Biochemist: How does a small helical protein grip a surface that mixes greasy side chains with polar groups and carboxylates? It has to cover the hydrocarbon without stranding those groups away from water. Our target is a polymerase beta nucleotidyltransferase domain-containing protein from Eubacteriales, possibly just one domain of it.

The target sequence is MEREKLGRYLAAKPNILFAFLFGSWARGDAREDSDVDIAVYLKDRDYDILEYLDWKRDLEEICGRTVDLAILNEATPLLKYQVYLDGVLLFSKDDILASNFLVRALFEYEDIRPYLELTYKRMIERIRQEVKGNGETGSTSETAGAT

The starting minibinder, 71 residues long, is SKLKKKYLKLGKKQFDRAVESGRNYDYRIAANILKRIADDSSEVDKVLEEINTKPKEEIEEKIKKLMKKIQ

In silico complex, binder last:
Amino acid sequence: MEREKLGRYLAAKPNILFAFLFGSWARGDAREDSDVDIAVYLKDRDYDILEYLDWKRDLEEICGRTVDLAILNEATPLLKYQVYLDGVLLFSKDDILASNFLVRALFEYEDIRPYLELTYKRMIERIRQEVKGNGETGSTSETAGAT
Amino acid sequence: SKLKKKYLKLGKKQFDRAVESGRNYDYRIAANILKRIADDSSEVDKVLEEINTKPKEEIEEKIKKLMKKIQ
Repeated sequence: MEREKLGRYLAAKPNILFAFLFGSWARGDAREDSDVDIAVYLKDRDYDILEYLDWKRDLEEICGRTVDLAILNEATPLLKYQVYLDGVLLFSKDDILASNFLVRALFEYEDIRPYLELTYKRMIERIRQEVKGNGETGSTSETAGAT
Repeated sequence: SKLKKKYLKLGKKQFDRAVESGRNYDYRIAANILKRIADDSSEVDKVLEEINTKPKEEIEEKIKKLMKKIQ
């Protein structure tokens, strides 16, 4: 993984303020067929889709494999939290902005974590009740296979 | 409190990461996590201002003192 080359390429883009490698390649547990997860933070959120596609293509050329290129300005709380957890800074034009971004990502996710955990528990309980109910009512519809 | 204990643990984990990396960026993250739970945020702000200019050993000692005060 050519982390320095990725950083130099992205740093040359006027609309990119900082970038992370994250996911399996950043953790060191990637398989050969793993996509490369890269996240960028933009100066101007109103970016050109053709420019985005050019970045993705060029990054794929540098890595020699598929790149999942995420835009942090519009990312979900979970994705931003993942970047906090295992992100490796590729470059930064403003270290204070980048560090503040990660701290905010952490706080935003931790604030909603208890509600996500409660919702998950209730969903699992509903699934267990549905399986129990289906098992009691639906088991009579199976037929033996004949060859 | 429960929130204070959570962010103190996260701040300590980030501090250990900063010591391992030696990067000012990582010390800044640790200090900002602690800022959320510090009784006097001005102490943390002084550390944040000094990160780029003071020796890392001095910054580490100051962050350790902050964590101890919060505990």

Structural biologist: All structures and binding effects here come from computer prediction, not from measurement. The binder starts with its first helix against the target's Leu106, Phe107 and Glu110, while its second runs from Leu89 to Asp111. Each mutant is built on the baseline, the best design so far, and compared with it.

Biochemist: What does Tyr7Phe do in the binder's first helix?

Structural biologist: Predicted affinity falls sharply. Tyr7 rests against the target's Phe107 and Glu110, and the mutant cannot be placed reliably. Only a hydroxyl is removed, so that group may matter, although no hydrogen bond to it is identified.

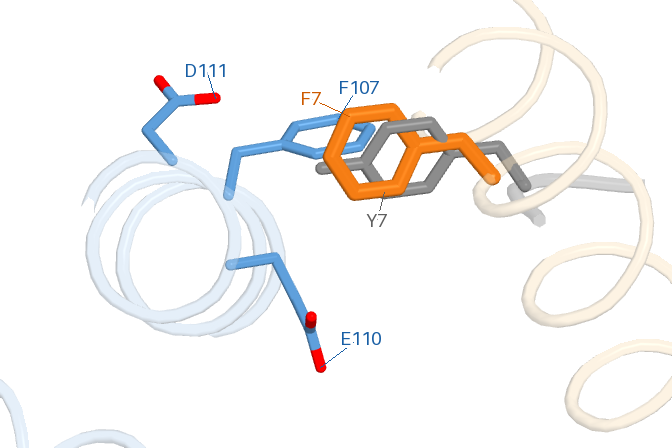
Tyr7Phe near Phe107, Glu110 and Asp111, with the old side chain gray, the new one orange and target residues blue. Each close-up shows one of several predicted models, with close polar atoms joined by dashes; the text counts only contacts that most of the models share.

Biochemist: And Asp26Tyr, in the second helix?

Structural biologist: It outperforms in silico and becomes the baseline. Asp26 has no consistent partner, whereas the longer tyrosine just reaches Gly87 in a target loop. The binder's Arg17 also gains a hydrogen bond to the target's Leu85 backbone, so the benefit may be partly indirect.

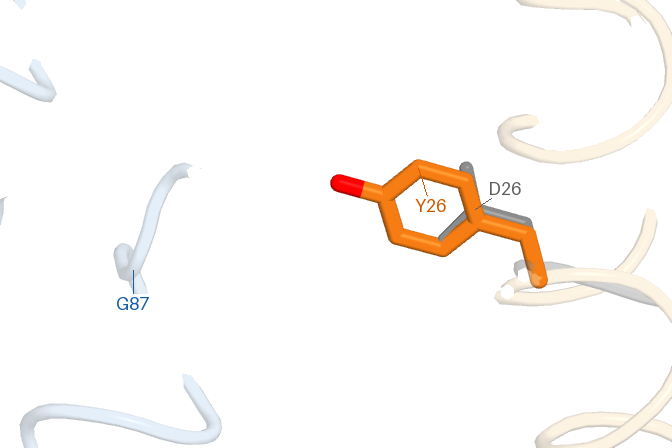
Asp26Tyr with the target's Gly87.

Biochemist: What about its neighbour, with Tyr25Phe?

Structural biologist: This is predicted to boost binding, and it is kept. Both rings nestle among the target's Phe20, Leu89, Ala98, Ser99 and Leu102, a mostly nonpolar patch where a hydroxyl is plausibly costly to bury. Meanwhile the binder's Arg17 moves its backbone hydrogen bond from Leu85 to Gly87, and its Ile33 meets the target's Tyr84.

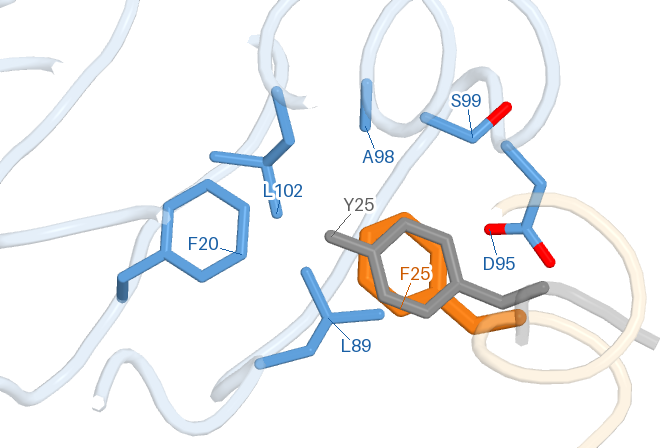
Tyr25Phe among the target's Phe20, Leu89, Ala98, Ser99 and Leu102.

Biochemist: How does Arg23Thr fare, in the binder's loop?

Structural biologist: It ranks about level, so Arg23 stays. Arginine lies against the target's Leu89 and hydrogen-bonds to its backbone, while threonine makes no lasting contact. Those interactions seem to add little.

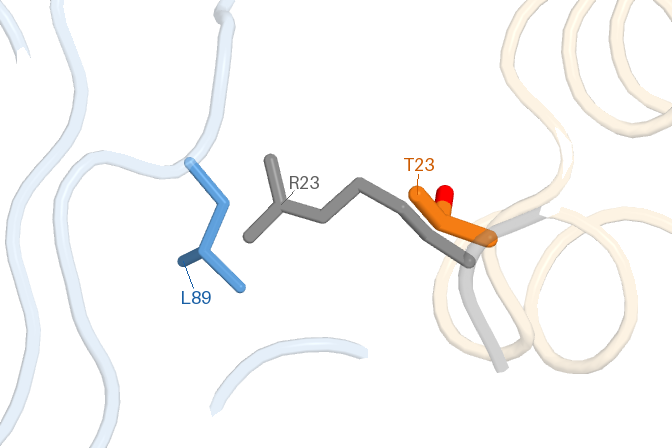
Arg23Thr with the target's Leu89.

Biochemist: Suppose Gln14Tyr in the first helix comes with Asn32Ser in the second?

Structural biologist: The pair is a much poorer predicted binder. Gln14 touches and hydrogen-bonds to the target's Tyr84; tyrosine also touches it, bonding to its backbone. Ser32 keeps asparagine's contact with the target's Val103 but loses the hydrogen bond to Asn100. This mutant alone cannot apportion the blame.

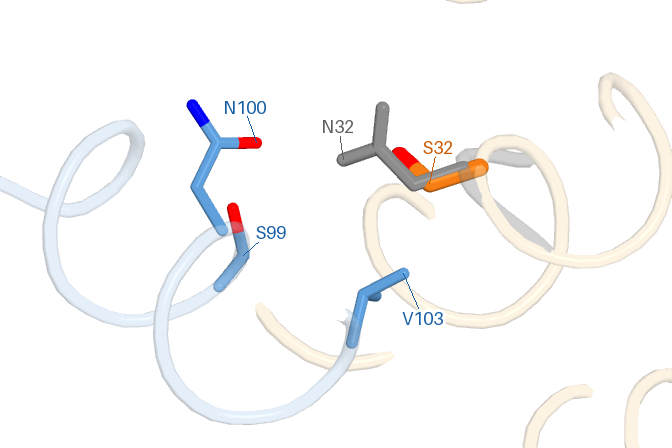
Asn32Ser with the target's Ser99, Asn100 and Val103.

Biochemist: What happens with Lys6Phe, in the first helix?

Structural biologist: Predicted affinity holds about steady, and Lys6 remains. A salt bridge to the target's Glu110 gives way to a ring leaning on that residue. Either the new contact compensates or the charge pair is worth little, as is common near water.

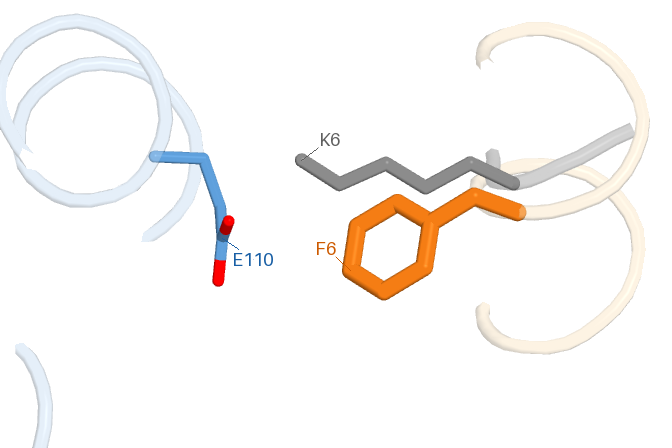
Lys6Phe with the target's Glu110.

Biochemist: And Tyr7Ser together with Tyr26His?

Structural biologist: That underperforms badly in silico. Ser7 still touches the target's Phe107 but not Glu110, and His26 gives up tyrosine's light contact with Gly87, Val88 and Leu89. The binder's Ile29 also leaves Val103, and its Arg36 loses a salt bridge to Asp111. The interface appears to loosen, though either substitution could be responsible.

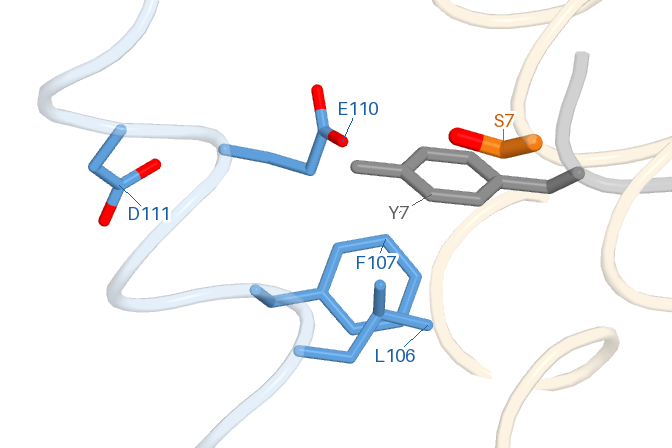
Tyr7Ser with the target's Leu106, Phe107, Glu110 and Asp111.

Biochemist: What does Tyr7Leu give?

Structural biologist: It is predicted to diminish binding greatly. Leucine keeps the contact with the target's Phe107 and drops the one with Glu110. Hydrophobicity alone seems insufficient; tyrosine's reach and polar tip probably suit this meeting of aromatic and acidic residues.

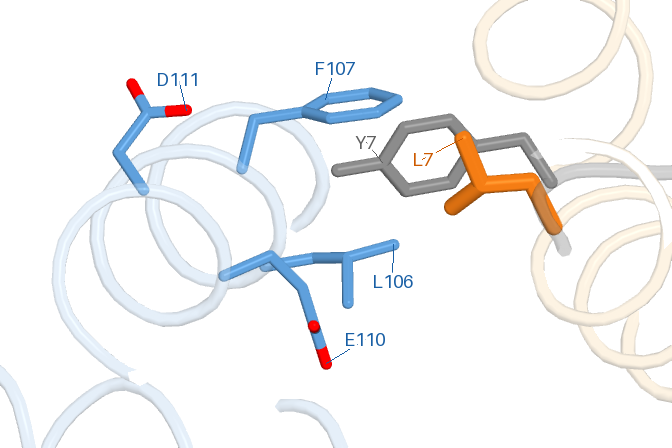
Tyr7Leu with the target's Leu106, Phe107, Glu110 and Asp111.

Biochemist: How about Arg17Phe, further along that helix?

Structural biologist: The ranking hardly moves, and Arg17 is retained. Its hydrogen bond to the target's Gly87 backbone disappears, and phenylalanine finds no regular partner. That bond looks dispensable.

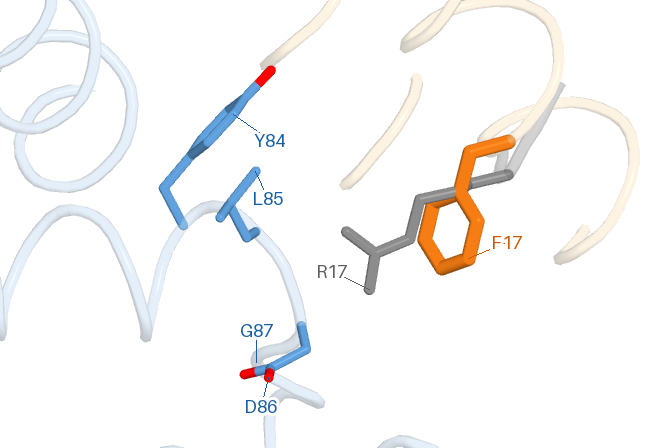
Arg17Phe near the target's Tyr84, Leu85, Asp86 and Gly87.

Biochemist: Back in the loop, what about Arg23Gln?

Structural biologist: It is a comparable predicted binder, leaving the baseline unchanged. Like threonine, glutamine loses both the contact with the target's Leu89 and the backbone hydrogen bond, again suggesting that this position carries little load.

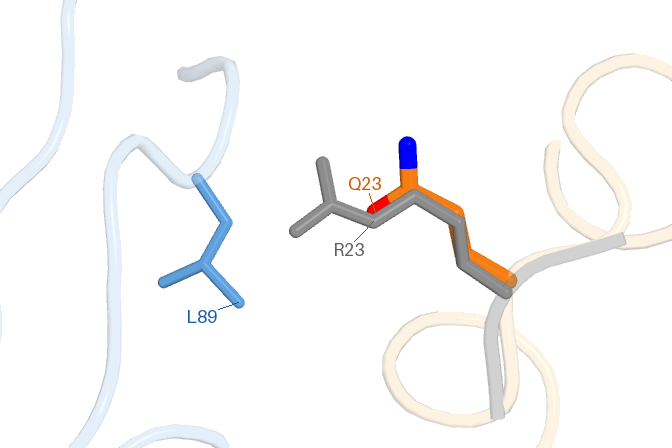
Arg23Gln with the target's Leu89.

Biochemist: What comes of Asn32Trp?

Structural biologist: It ranks far worse. Tryptophan preserves the hydrogen bond to the target's Asn100 and the contact with Val103, and also presses against Asn100. The binder's Arg23 even gains a salt bridge to Asp95. These contacts don't explain the drop, though the large ring may be awkward to accommodate.

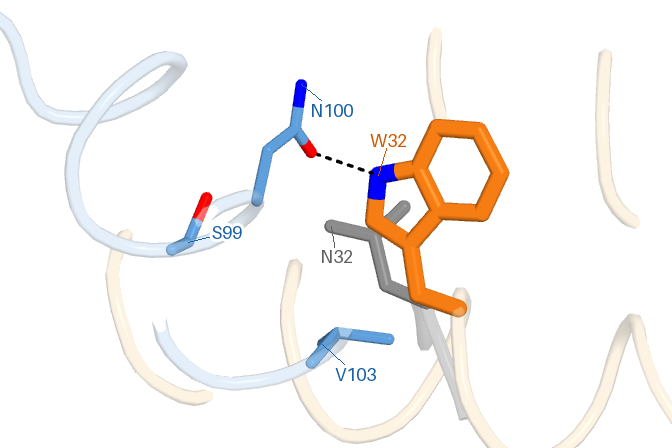
Asn32Trp with the target's Ser99, Asn100 and Val103.

Biochemist: And Val19Lys, in the first helix, with Asn32Leu?

Structural biologist: Predicted affinity rises, and both enter the baseline. Neither residue at position 19 engages the target consistently. Leu32 gives up the hydrogen bond to the target's Asn100 but lies along Ser99, Asn100 and Val103. A moderately sized nonpolar group plausibly fits that helix face well, but without separate mutants neither substitution can take the credit.

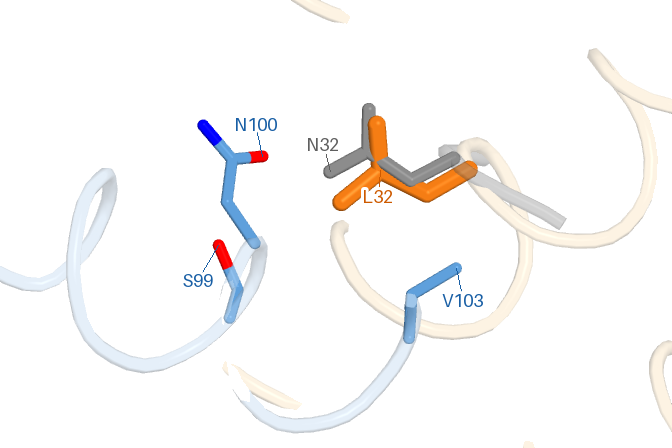
Asn32Leu with the target's Ser99, Asn100 and Val103.

Biochemist: What does Gln14Tyr do by itself?

Structural biologist: It is a far poorer predicted binder. Glutamine only grazes the target's Tyr84 in this baseline, while tyrosine sits against it and hydrogen-bonds to its backbone. Yet the binder's Arg23 loses its side-chain contact with Leu89, and Ile33 leaves Val103. The ring may gain its local hold by displacing the rest, and it could also account for the earlier result with Asn32Ser.

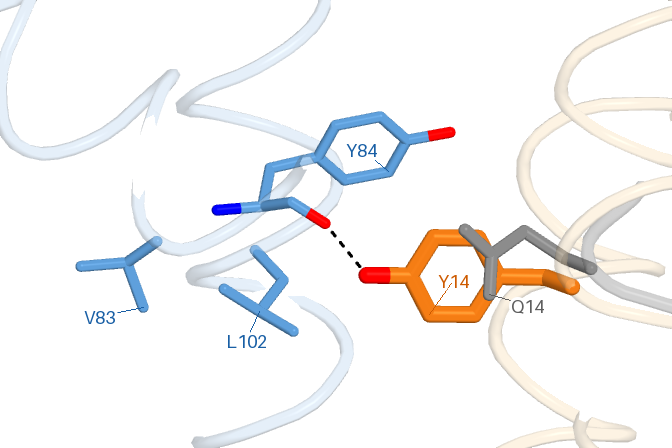
Gln14Tyr with the target's Val83, Tyr84 and Leu102.

Biochemist: How does Leu10Pro fare, within the first helix?

Structural biologist: It ranks better and is carried forward. Leucine rests on the target's Leu106, whereas proline merely brushes Leu106 and Tyr84. The salt bridges from the binder's Lys6 to Glu110 and Arg36 to Asp111 both vanish. Proline usually disrupts helices, and the contacts offer no explanation for this gain.

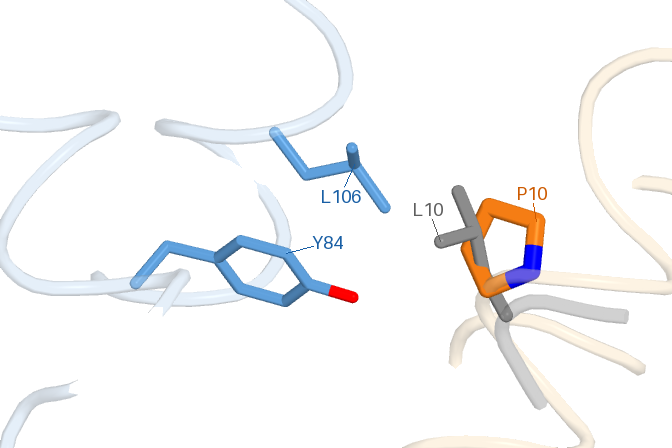
Leu10Pro with the target's Tyr84 and Leu106.

Biochemist: What about Tyr7Lys?

Structural biologist: Predicted affinity drops steeply. Tyr7 now spans the target's Leu106, Phe107 and Glu110, and the mutant yields no trustworthy arrangement. Lysine could in principle pair with Glu110, but presumably cannot replace the ring's broad surface.

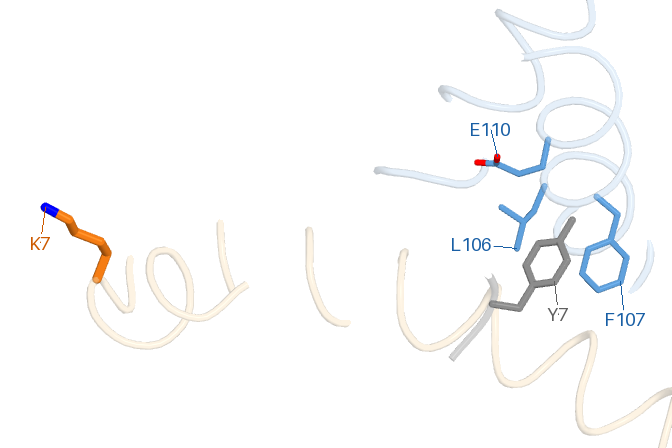
Tyr7Lys, overlaid on the baseline's pose, with the target's Leu106, Phe107 and Glu110.

Biochemist: And Leu32Met?

Structural biologist: It performs about equally in silico, so Leu32 stays. Methionine keeps the contact with the target's Val103 and trades Ser99 for Asn100. Either medium-sized nonpolar side chain seems to serve.

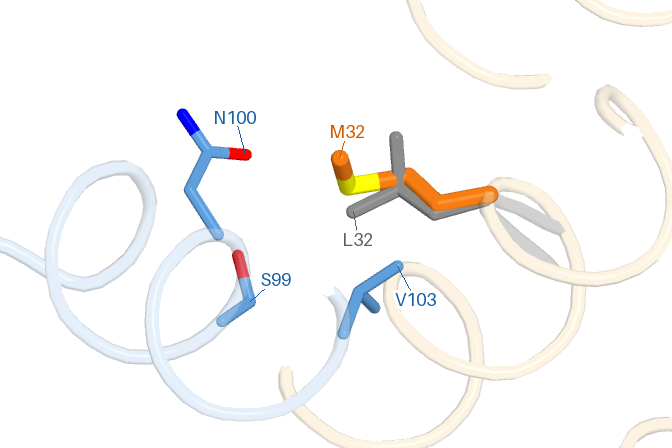
Leu32Met with the target's Ser99, Asn100 and Val103.

Biochemist: Suppose Tyr7Gln accompanies Leu32Met?

Structural biologist: Together they rank much worse. The complex is too uncertain to say what replaces Tyr7's contacts with the target's Leu106, Phe107 and Glu110, or Leu32's with Ser99 and Val103. Since Leu32Met alone is neutral, Tyr7Gln is the likely cause, suggesting that a polar tip without the ring is inadequate.

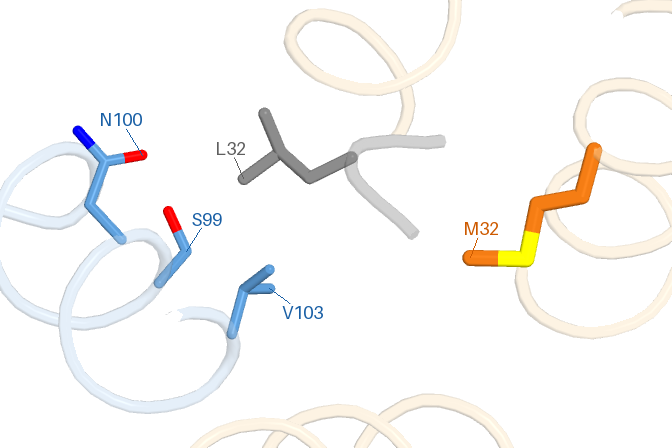
Leu32Met, overlaid on the baseline's pose, with the target's Ser99, Asn100 and Val103.

Biochemist: What happens with Tyr26Thr and Ile33Trp, both in the second helix?

Structural biologist: They are predicted to diminish binding severely, with no dependable placement on the target. In the baseline, Tyr26 hydrogen-bonds to the target's Gly87 backbone, and Ile33 fits among Tyr84, Val103 and Leu106. Threonine may be too short and tryptophan too bulky, but their effects cannot be separated.

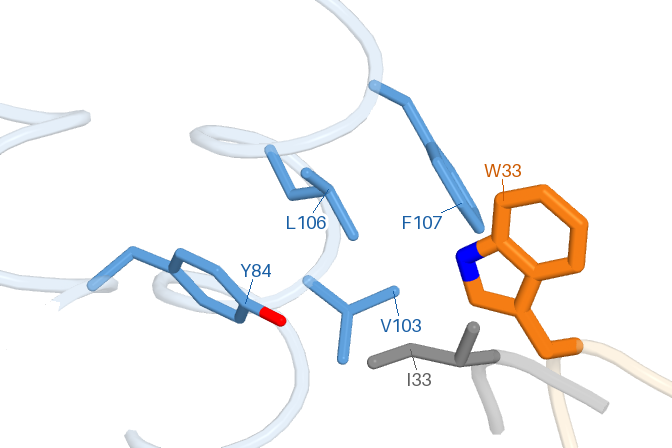
Ile33Trp, overlaid on the baseline's pose, with the target's Tyr84, Val103, Leu106 and Phe107.

Biochemist: How does Tyr7Phe do on this baseline?

Structural biologist: It underperforms in silico, though less drastically than on the starting design. Phenylalanine keeps the contacts with the target's Leu106, Phe107 and Glu110, and the binder's Lys6 regains its salt bridge to Glu110. The contacts don't account for the loss, but the hydroxyl again appears useful, perhaps because it suits the acidic surroundings.

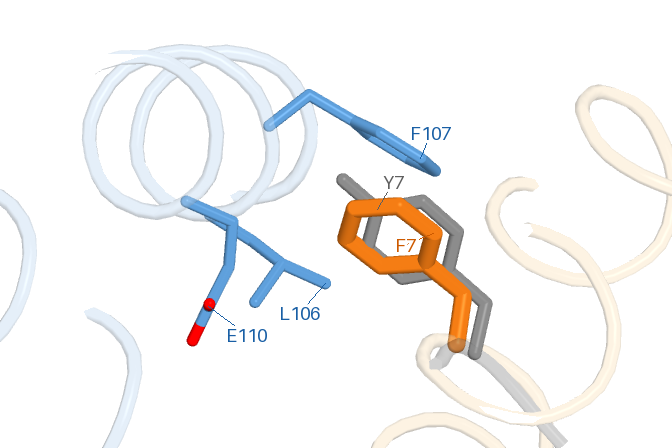
Tyr7Phe with the target's Leu106, Phe107 and Glu110.

Biochemist: Which design comes out best overall?

Structural biologist: The one carrying Leu10Pro, Val19Lys, Tyr25Phe, Asp26Tyr and Asn32Leu. It is a far better predicted binder than the start, with a confidently modelled interface.

Its sequence is SKLKKKYLKPGKKQFDRAKESGRNFYYRIAALILKRIADDSSEVDKVLEEINTKPKEEIEEKIKKLMKKIQ

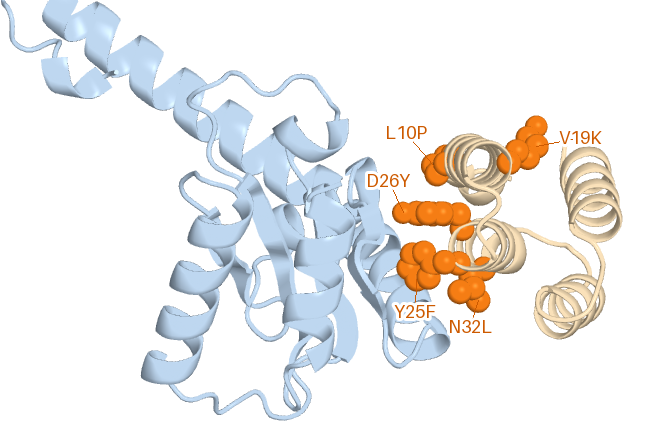
The final complex, with the target pale blue, the binder pale orange and side chains that differ from the start as orange spheres.

Biochemist: So what does this target want from a binder?

Structural biologist: The predictions favor an aromatic anchor at each end of the site: binder Tyr7, hydroxyl included, against the target's Leu106, Phe107 and Glu110, and Phe25 in the nonpolar patch around Phe20, Leu89 and Leu102. Between them, the binder's Ile29, Ile33 and a leucine or methionine at 32 cover the helix face around Val103, although the isoleucines are never varied alone. Tyrosine at 26 is favored for reaching the Gly87 loop, and proline at 10 for reasons that remain unclear.

The polar contacts of the binder's Lys6, Arg17 and Arg23 each appear replaceable. The predictions argue against every tested replacement of Tyr7, a hydroxyl on the ring at 25, tyrosine at 14 and tryptophan at 32, even where such bulky residues add contacts.